The target is a poxvirus membrane glycoprotein of the intracellular and extracellular enveloped virion (IEV and EEV), possibly just one domain of it. Its binding site is largely helical, with neighbouring strands and loops, and mixes hydrophobic side chains with charged ones.

Target sequence: MKSLNRQTINKIKRASAPTAIFMLVSTIVSGIGTAIRYKDELFPSACNKGWVPYDDSCYLDSRLQLSLYGGVMLCNKYNAKIPNVSIRHLKVISLTYGRQFWYGLVKKKNNIWVDVNSNSTVDMNKNTELSNIKKSSKGDINACYVYNFGQFKNVSCNYVSYIICVKRLYN

The starting design, an 84-residue minibinder with two helices: MSFLELAKEMFEALQDMFEYQKRQFARNKKEAKARAKKDNSPKNKKYTKRAKKFLKEQEEFLESFQEALEIYEEYIEEEEEAEQ

Structure prediction before any mutation:
């Protein structure tokens, strides 16, 4: 668990800025993974084994690639959902797993947003943390989205992408 | 999105993770203290020793994480100056 030791940090300081940033991100993310490894034995998590806690939720990287609704079915097996969490949470999870994944909101006609997990309308005005998808989805109609750090991409709902499942810690 | 913009977005996400990990450390430390006071069994003494070791490793990781973020911020500042 010494990936961020003094020697490693000094090597990073000597690298060019793009290389140094890549090394910093990779080293930090790797160190977080190591630090979590022993937690369940010493400090039991409210998350199921294999699920990673962050803030108020548990996340599972299924490592499977499916269509959006194939992913909904997969996550439902775990009593979990395709993520429709805040952009701040999405950024952290995206860095953690390093891959593109399905987003749990779809845009219908007339700027109506629907949660794919419940098929219920979502009031986007009550969640200001979703402003990035509202901006990046301007003009989209009947759109499904994948997320890859910092960016939503409108794709066919039959497009194949990774499935991350989310489950709230205390519901 | 420019490299600088992407780097800033990643930095903010790493700061959020750092703050979360600090809260988890504080919570674990409090829990270990409470358990150490409640039970003097050999099993609990073994747990307490292991927890203390893990907490020390977690604390050292957080110190390194903070230093890494300070270095990251310095690179962002250098890139901002270079764009001037």

All structures and outcomes here are computed, and none has been tested experimentally. Edits always refer to the binder, and each variant is built on and compared with the best design so far.

## Variant 1

Is the binder with E57F+A68S predicted to be weaker or stronger?

Result: Weaker, so the starting design stays. In helix 2, F57 gains packing against target M1 and A35, while binder F61 loses target M1. S68 still meets target I28, but a polar hydroxyl may suit that hydrophobic neighbour less than alanine does.

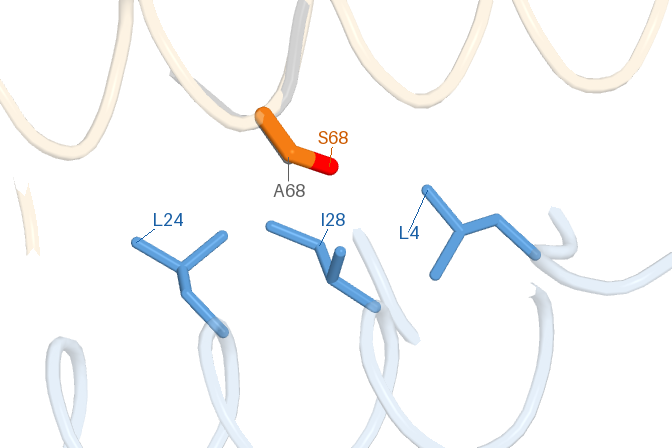
A68S near target L4, L24 and I28, with the old side chain gray, the new one orange and target residues blue. Dashes in these pictures mark polar contacts in a single prediction; a bond that most other predictions lack is treated as absent in the text.

## Variant 2

What is the expected affinity change for E9F+Y47W+S64N?

Result: An increase, and all three edits carry forward. In helix 1, F9 gives up a salt bridge to target K91 but packs against target K91, S94, Y147, F149 and G150, while binder E12 takes over the bridge. In helix 2, W47 adds target F43 to its L42 contact, and N64 shifts from target L4 to N5 and I9. Broader aromatic packing is a plausible cause, though no edit is tested alone.

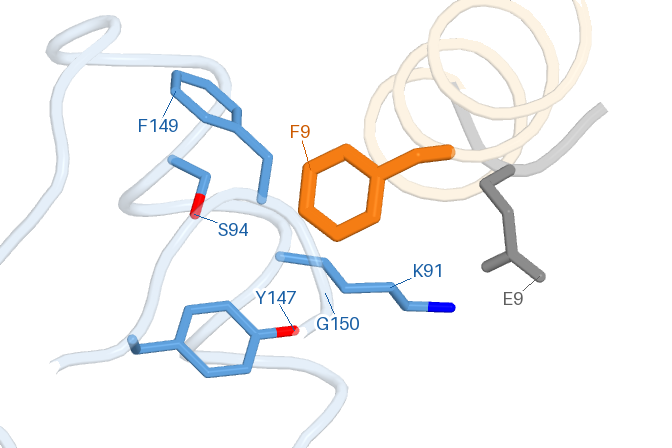
E9F with target K91, S94, Y147, F149 and G150.

## Variant 3

Is M10I+A32M predicted to strengthen or weaken the complex?

Result: Neither, so both edits are dropped. In helix 1, I10 keeps target V25 but loses L95, and M32 only grazes target F43, which alanine packed against. These hydrophobic swaps seem tolerated without adding anything.

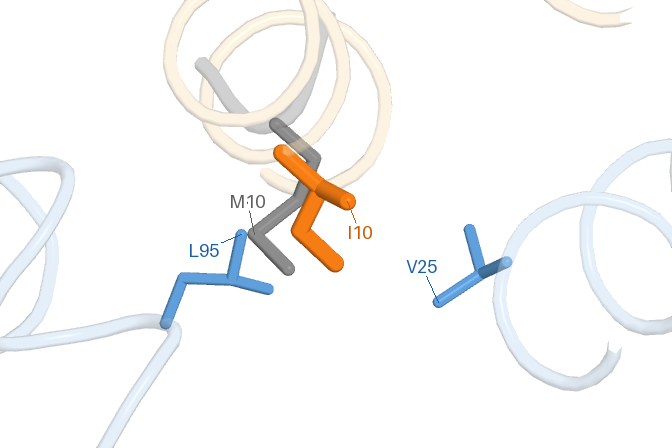
M10I with target V25 and L95.

## Variant 4

Which better describes L14V+E60W in the model: a stronger binder or a weaker one?

Result: A weaker one, and it is set aside. V14 in helix 1 retains leucine's partners, target I28 and L95, and position 60 makes no lasting contact before or after. The contacts do not explain the loss, though valine is shorter and less favourable in helices.

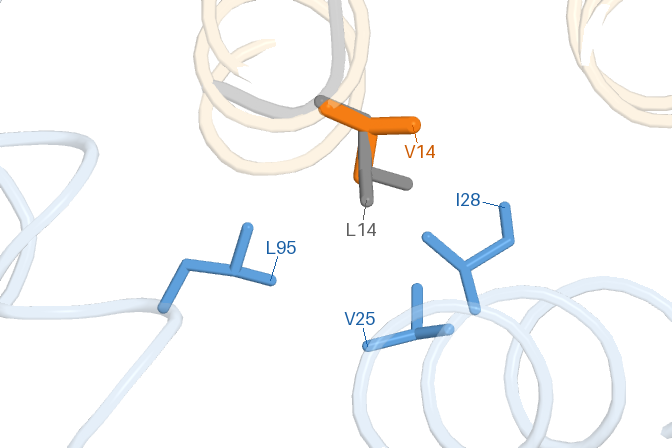
L14V near target V25, I28 and L95.

## Variant 5

Is the predicted effect of L14H+A32I on affinity enhancing, neutral or detrimental?

Result: Strongly detrimental; neither edit is kept. H14 adds target V25 to I28 and L95, but placing a polar ring among three hydrocarbon side chains is probably costly. I32 meets target F43 as alanine did. Elsewhere, binder R50 loses its salt bridge to target E41, and binder R27 approaches the like-charged target K39.

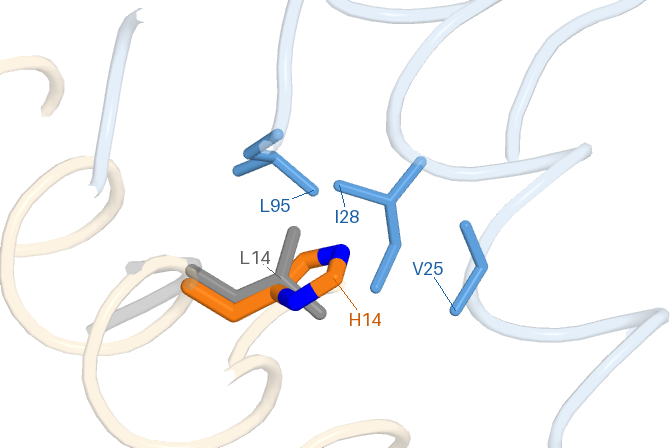
L14H with target V25, I28 and L95.

## Variant 6

Would Y20D+E79D be expected to tighten or loosen the grip on the target?

Result: Neither, so the design is unchanged. Y20 in helix 1 lies against target P53, Y54 and D55. D20 keeps Y54 and hydrogen-bonds to the D55 backbone, perhaps offsetting repulsion between the two acids. Either acid at position 79 only brushes target A17.

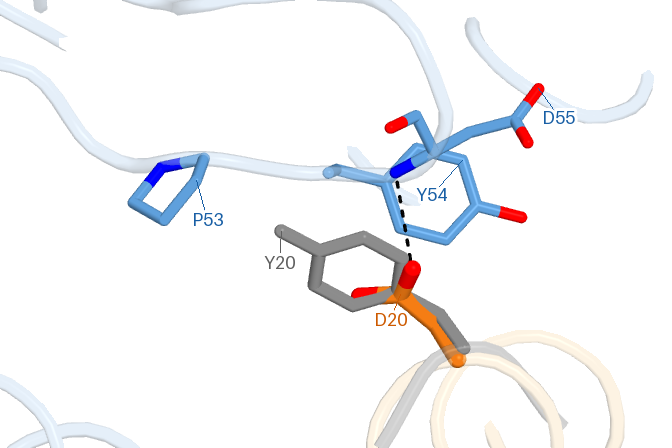
Y20D with target P53, Y54 and D55.

## Variant 7

Weaker or stronger in the prediction: the binder with M1Y+F65P?

Result: Weaker, and it is discarded. At the binder's tip, Y1 trades packing on target F149 for a hydrogen bond to its backbone and contact with G150. P65 keeps target I28 and I32 and adds G31, but proline removes a large ring and likely strains helix 2.

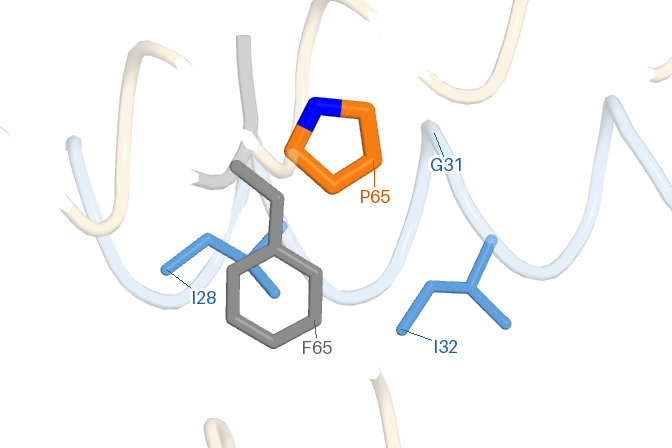
F65P with target I28, G31 and I32.

## Variant 8

What affinity change is expected from D16A+Q24E?

Result: An increase, and both helix 1 edits are kept. A16 packs against target R88, as D16 did after losing that salt bridge in variant 2. E24 turns a glancing contact with target K39 into a salt bridge. Shedding an unpaired charge, adding a paired one, or both may help.

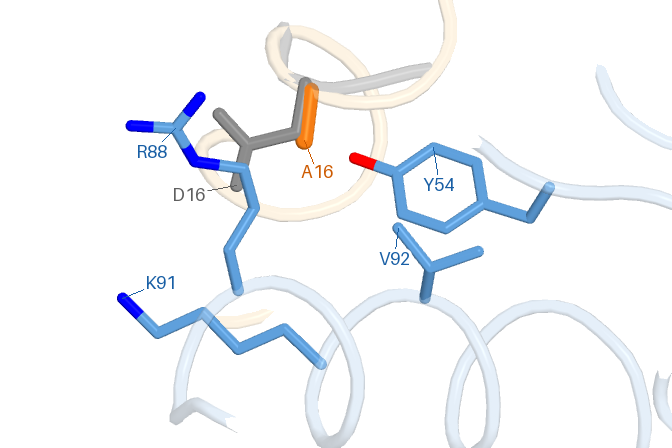
D16A near target Y54, R88, K91 and V92.

## Variant 9

Does E31Y+E67D+I71A strengthen or weaken the modelled complex?

Result: It does neither and is not adopted. Y31 in helix 1 adds target P44 to F43. In helix 2, D67 bridges to target R6 instead of K13 and loses I9, while the small A71 nearly loses its packing on target K13. Gains and losses may cancel.

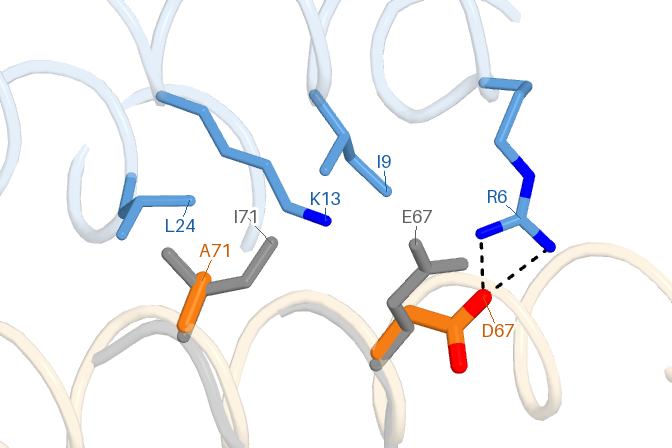
E67D and I71A near target R6, I9, K13 and L24.

## Variant 10

Is R23T+Q58R better described as a stronger or a weaker predicted binder?

Result: Neither; it is about equivalent and is dropped. T23 in helix 1 forfeits arginine's salt bridge to target D55. In helix 2, R58 rests on target A35, where glutamine only skimmed target M1. The bridge may matter little, or the new packing may compensate.

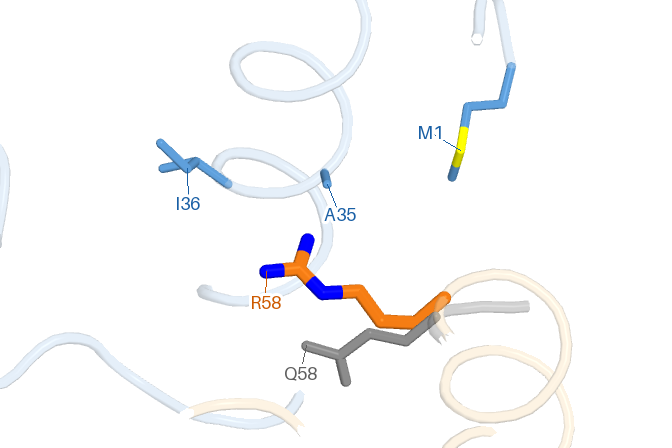
Q58R near target M1, A35 and I36.

## Variant 11

How is the computed effect of N28L+Q58L on affinity classified: enhancing, neutral or detrimental?

Result: Enhancing, and both edits carry forward. L28 in helix 1 keeps target F43 and adds K39; leucine plausibly suits the ring and the lysine's hydrocarbon stem better than asparagine. L58 touches target M1 and A35 only lightly, but may share the credit. The gain comes despite binder R50 losing its bridge to target E41.

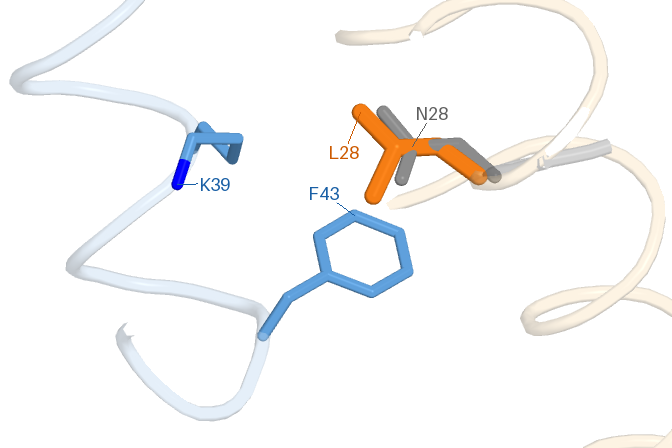
N28L with target K39 and F43.

## Variant 12

Would F54M+L58E tighten or loosen the predicted grip?

Result: Loosen it, so both helix 2 edits are dropped. M54 retains target Y38, K39, L42 and F43 but loses target M1, while E58 gains a salt bridge to target K39. That bridge apparently cannot make up for losing an aromatic ring, a leucine, or both.

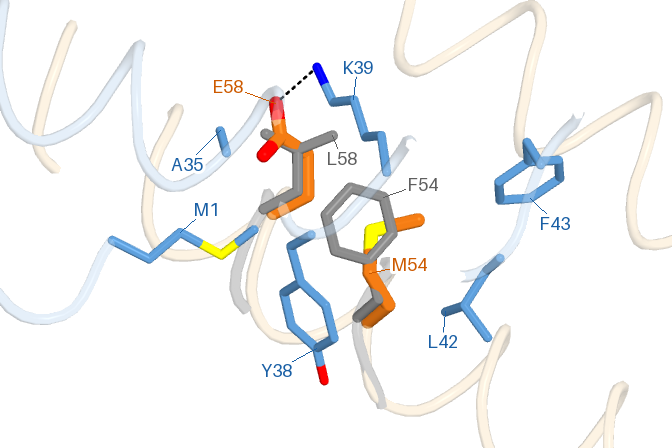
F54M and L58E near target M1, A35, Y38, K39, L42 and F43.

## Variant 13

Is the binder with E12D+L14G+E31M expected to be weaker or stronger?

Result: Weaker, and these helix 1 edits are not kept. D12 preserves the bridge to target K91, and M31 still meets target F43. G14 loses target I28 and hardly reaches L95. Glycine is the likeliest cause, since it removes hydrophobic packing and tends to destabilize helices.

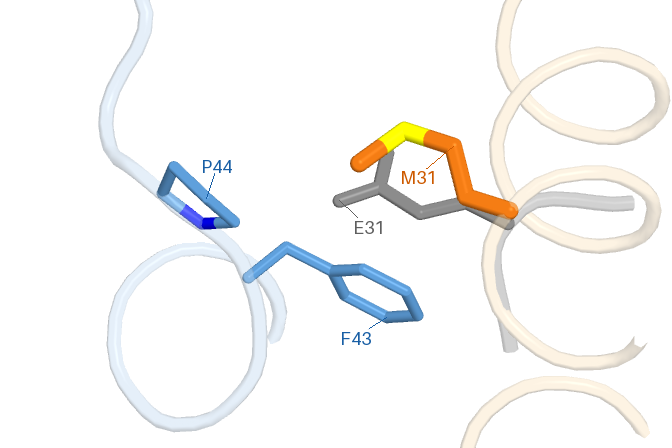
E31M near target F43 and P44.

## Variant 14

What is the expected affinity change for R50K+I71Y?

Result: None to speak of, so neither is retained. In helix 2, K50 keeps the contact with target L42, and Y71 the one with target K13. Binder Y75 loses its hydrogen bonds to the backbone of target I12, K13 and A15, suggesting they contribute little.

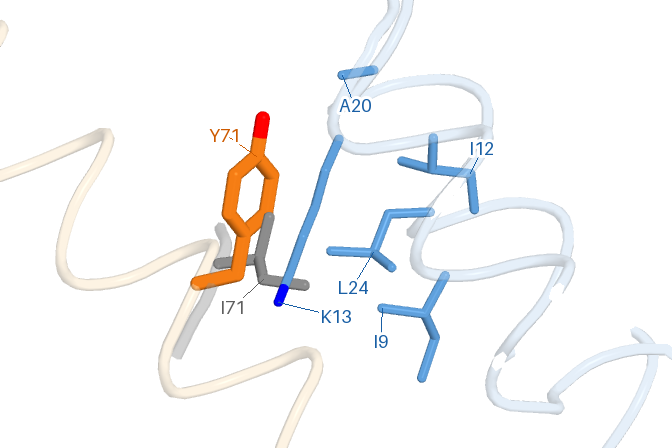
I71Y near target I9, I12, K13, A20 and L24.

## Variant 15

Is Q15E+Y75S predicted to strengthen or weaken the complex?

Result: Neither, and the best design so far stands. Position 15 has no persistent target contact either way. Late in helix 2, S75 keeps target A17 and I21 but loses A20 and the same backbone hydrogen bonds, so tyrosine seems dispensable here.

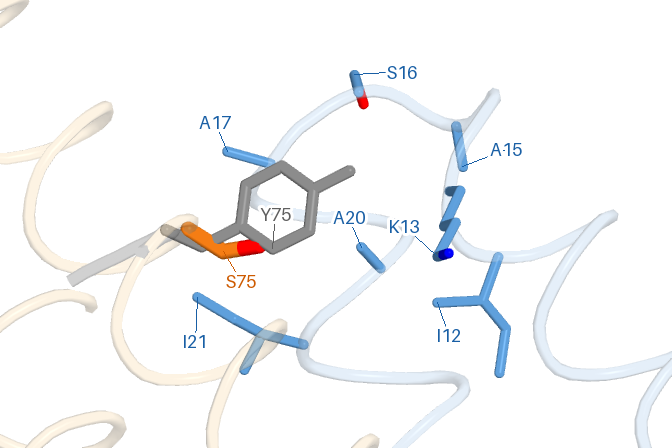
Y75S near target I12, K13, A15, A17, A20 and I21.

## Variant 16

Which better describes M10F+Q15E+Y75S in the model: a stronger binder or a weaker one?

Result: Neither, and it is not adopted. E15 and S75 behave as in variant 15, which isolates M10F. F10 keeps target L95 and exchanges V25 for F149, apparently an even trade of hydrophobic contacts.

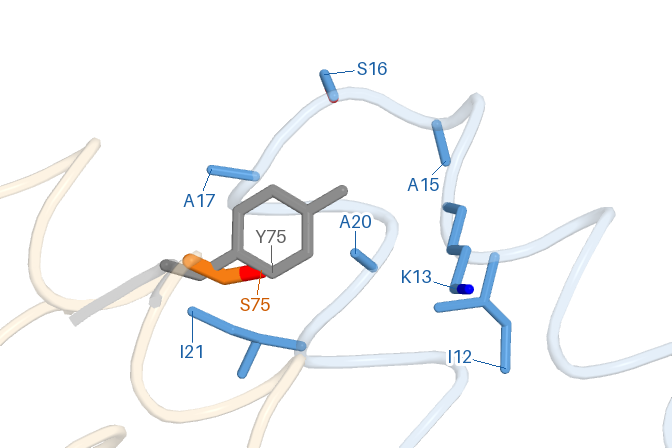
Y75S in this variant, near target I12, K13, A15, A17, A20 and I21.

## What the target wants

The best design overall is variant 11, carrying E9F+D16A+Q24E+N28L+Y47W+Q58L+S64N. It is predicted to bind far better than the start, with a confidently modelled interface.

Final sequence: MSFLELAKFMFEALQAMFEYQKREFARLKKEAKARAKKDNSPKNKKWTKRAKKFLKELEEFLENFQEALEIYEEYIEEEEEAEQ

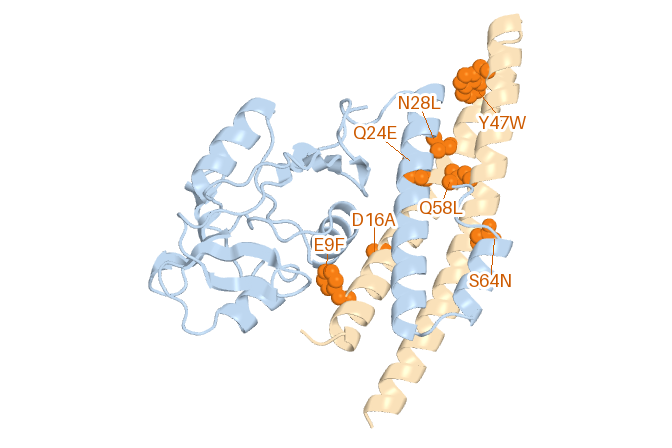
The final complex, with the target pale blue, the binder pale orange and side chains that differ from the start as orange spheres.

The predictions favor a broad hydrophobic face, although grouped edits leave individual credit uncertain. Binder position 9 suits an aromatic beside target Y147 and F149. Binder L28, W47 and F54 supply large nonpolar side chains around target K39, L42 and F43. Target I28 and its neighbours are covered by binder L14, F61, F65 and the small A68, and every variant replacing L14 fares worse.

Among charges, binder E12 pairs with target K91, and binder E67 with target R6 and K13. Alanine at 16 and glutamate at 24 are favored together, though the bridge from 24 to target K39 is not evident in the final model. Position 10 accepts several hydrophobic side chains, and 20, 71 and 75 appear tolerant.

The predictions argue against polar or smaller residues at 14, proline at 65, serine at 68, and giving up hydrophobic side chains at 54 and 58 for an extra salt bridge.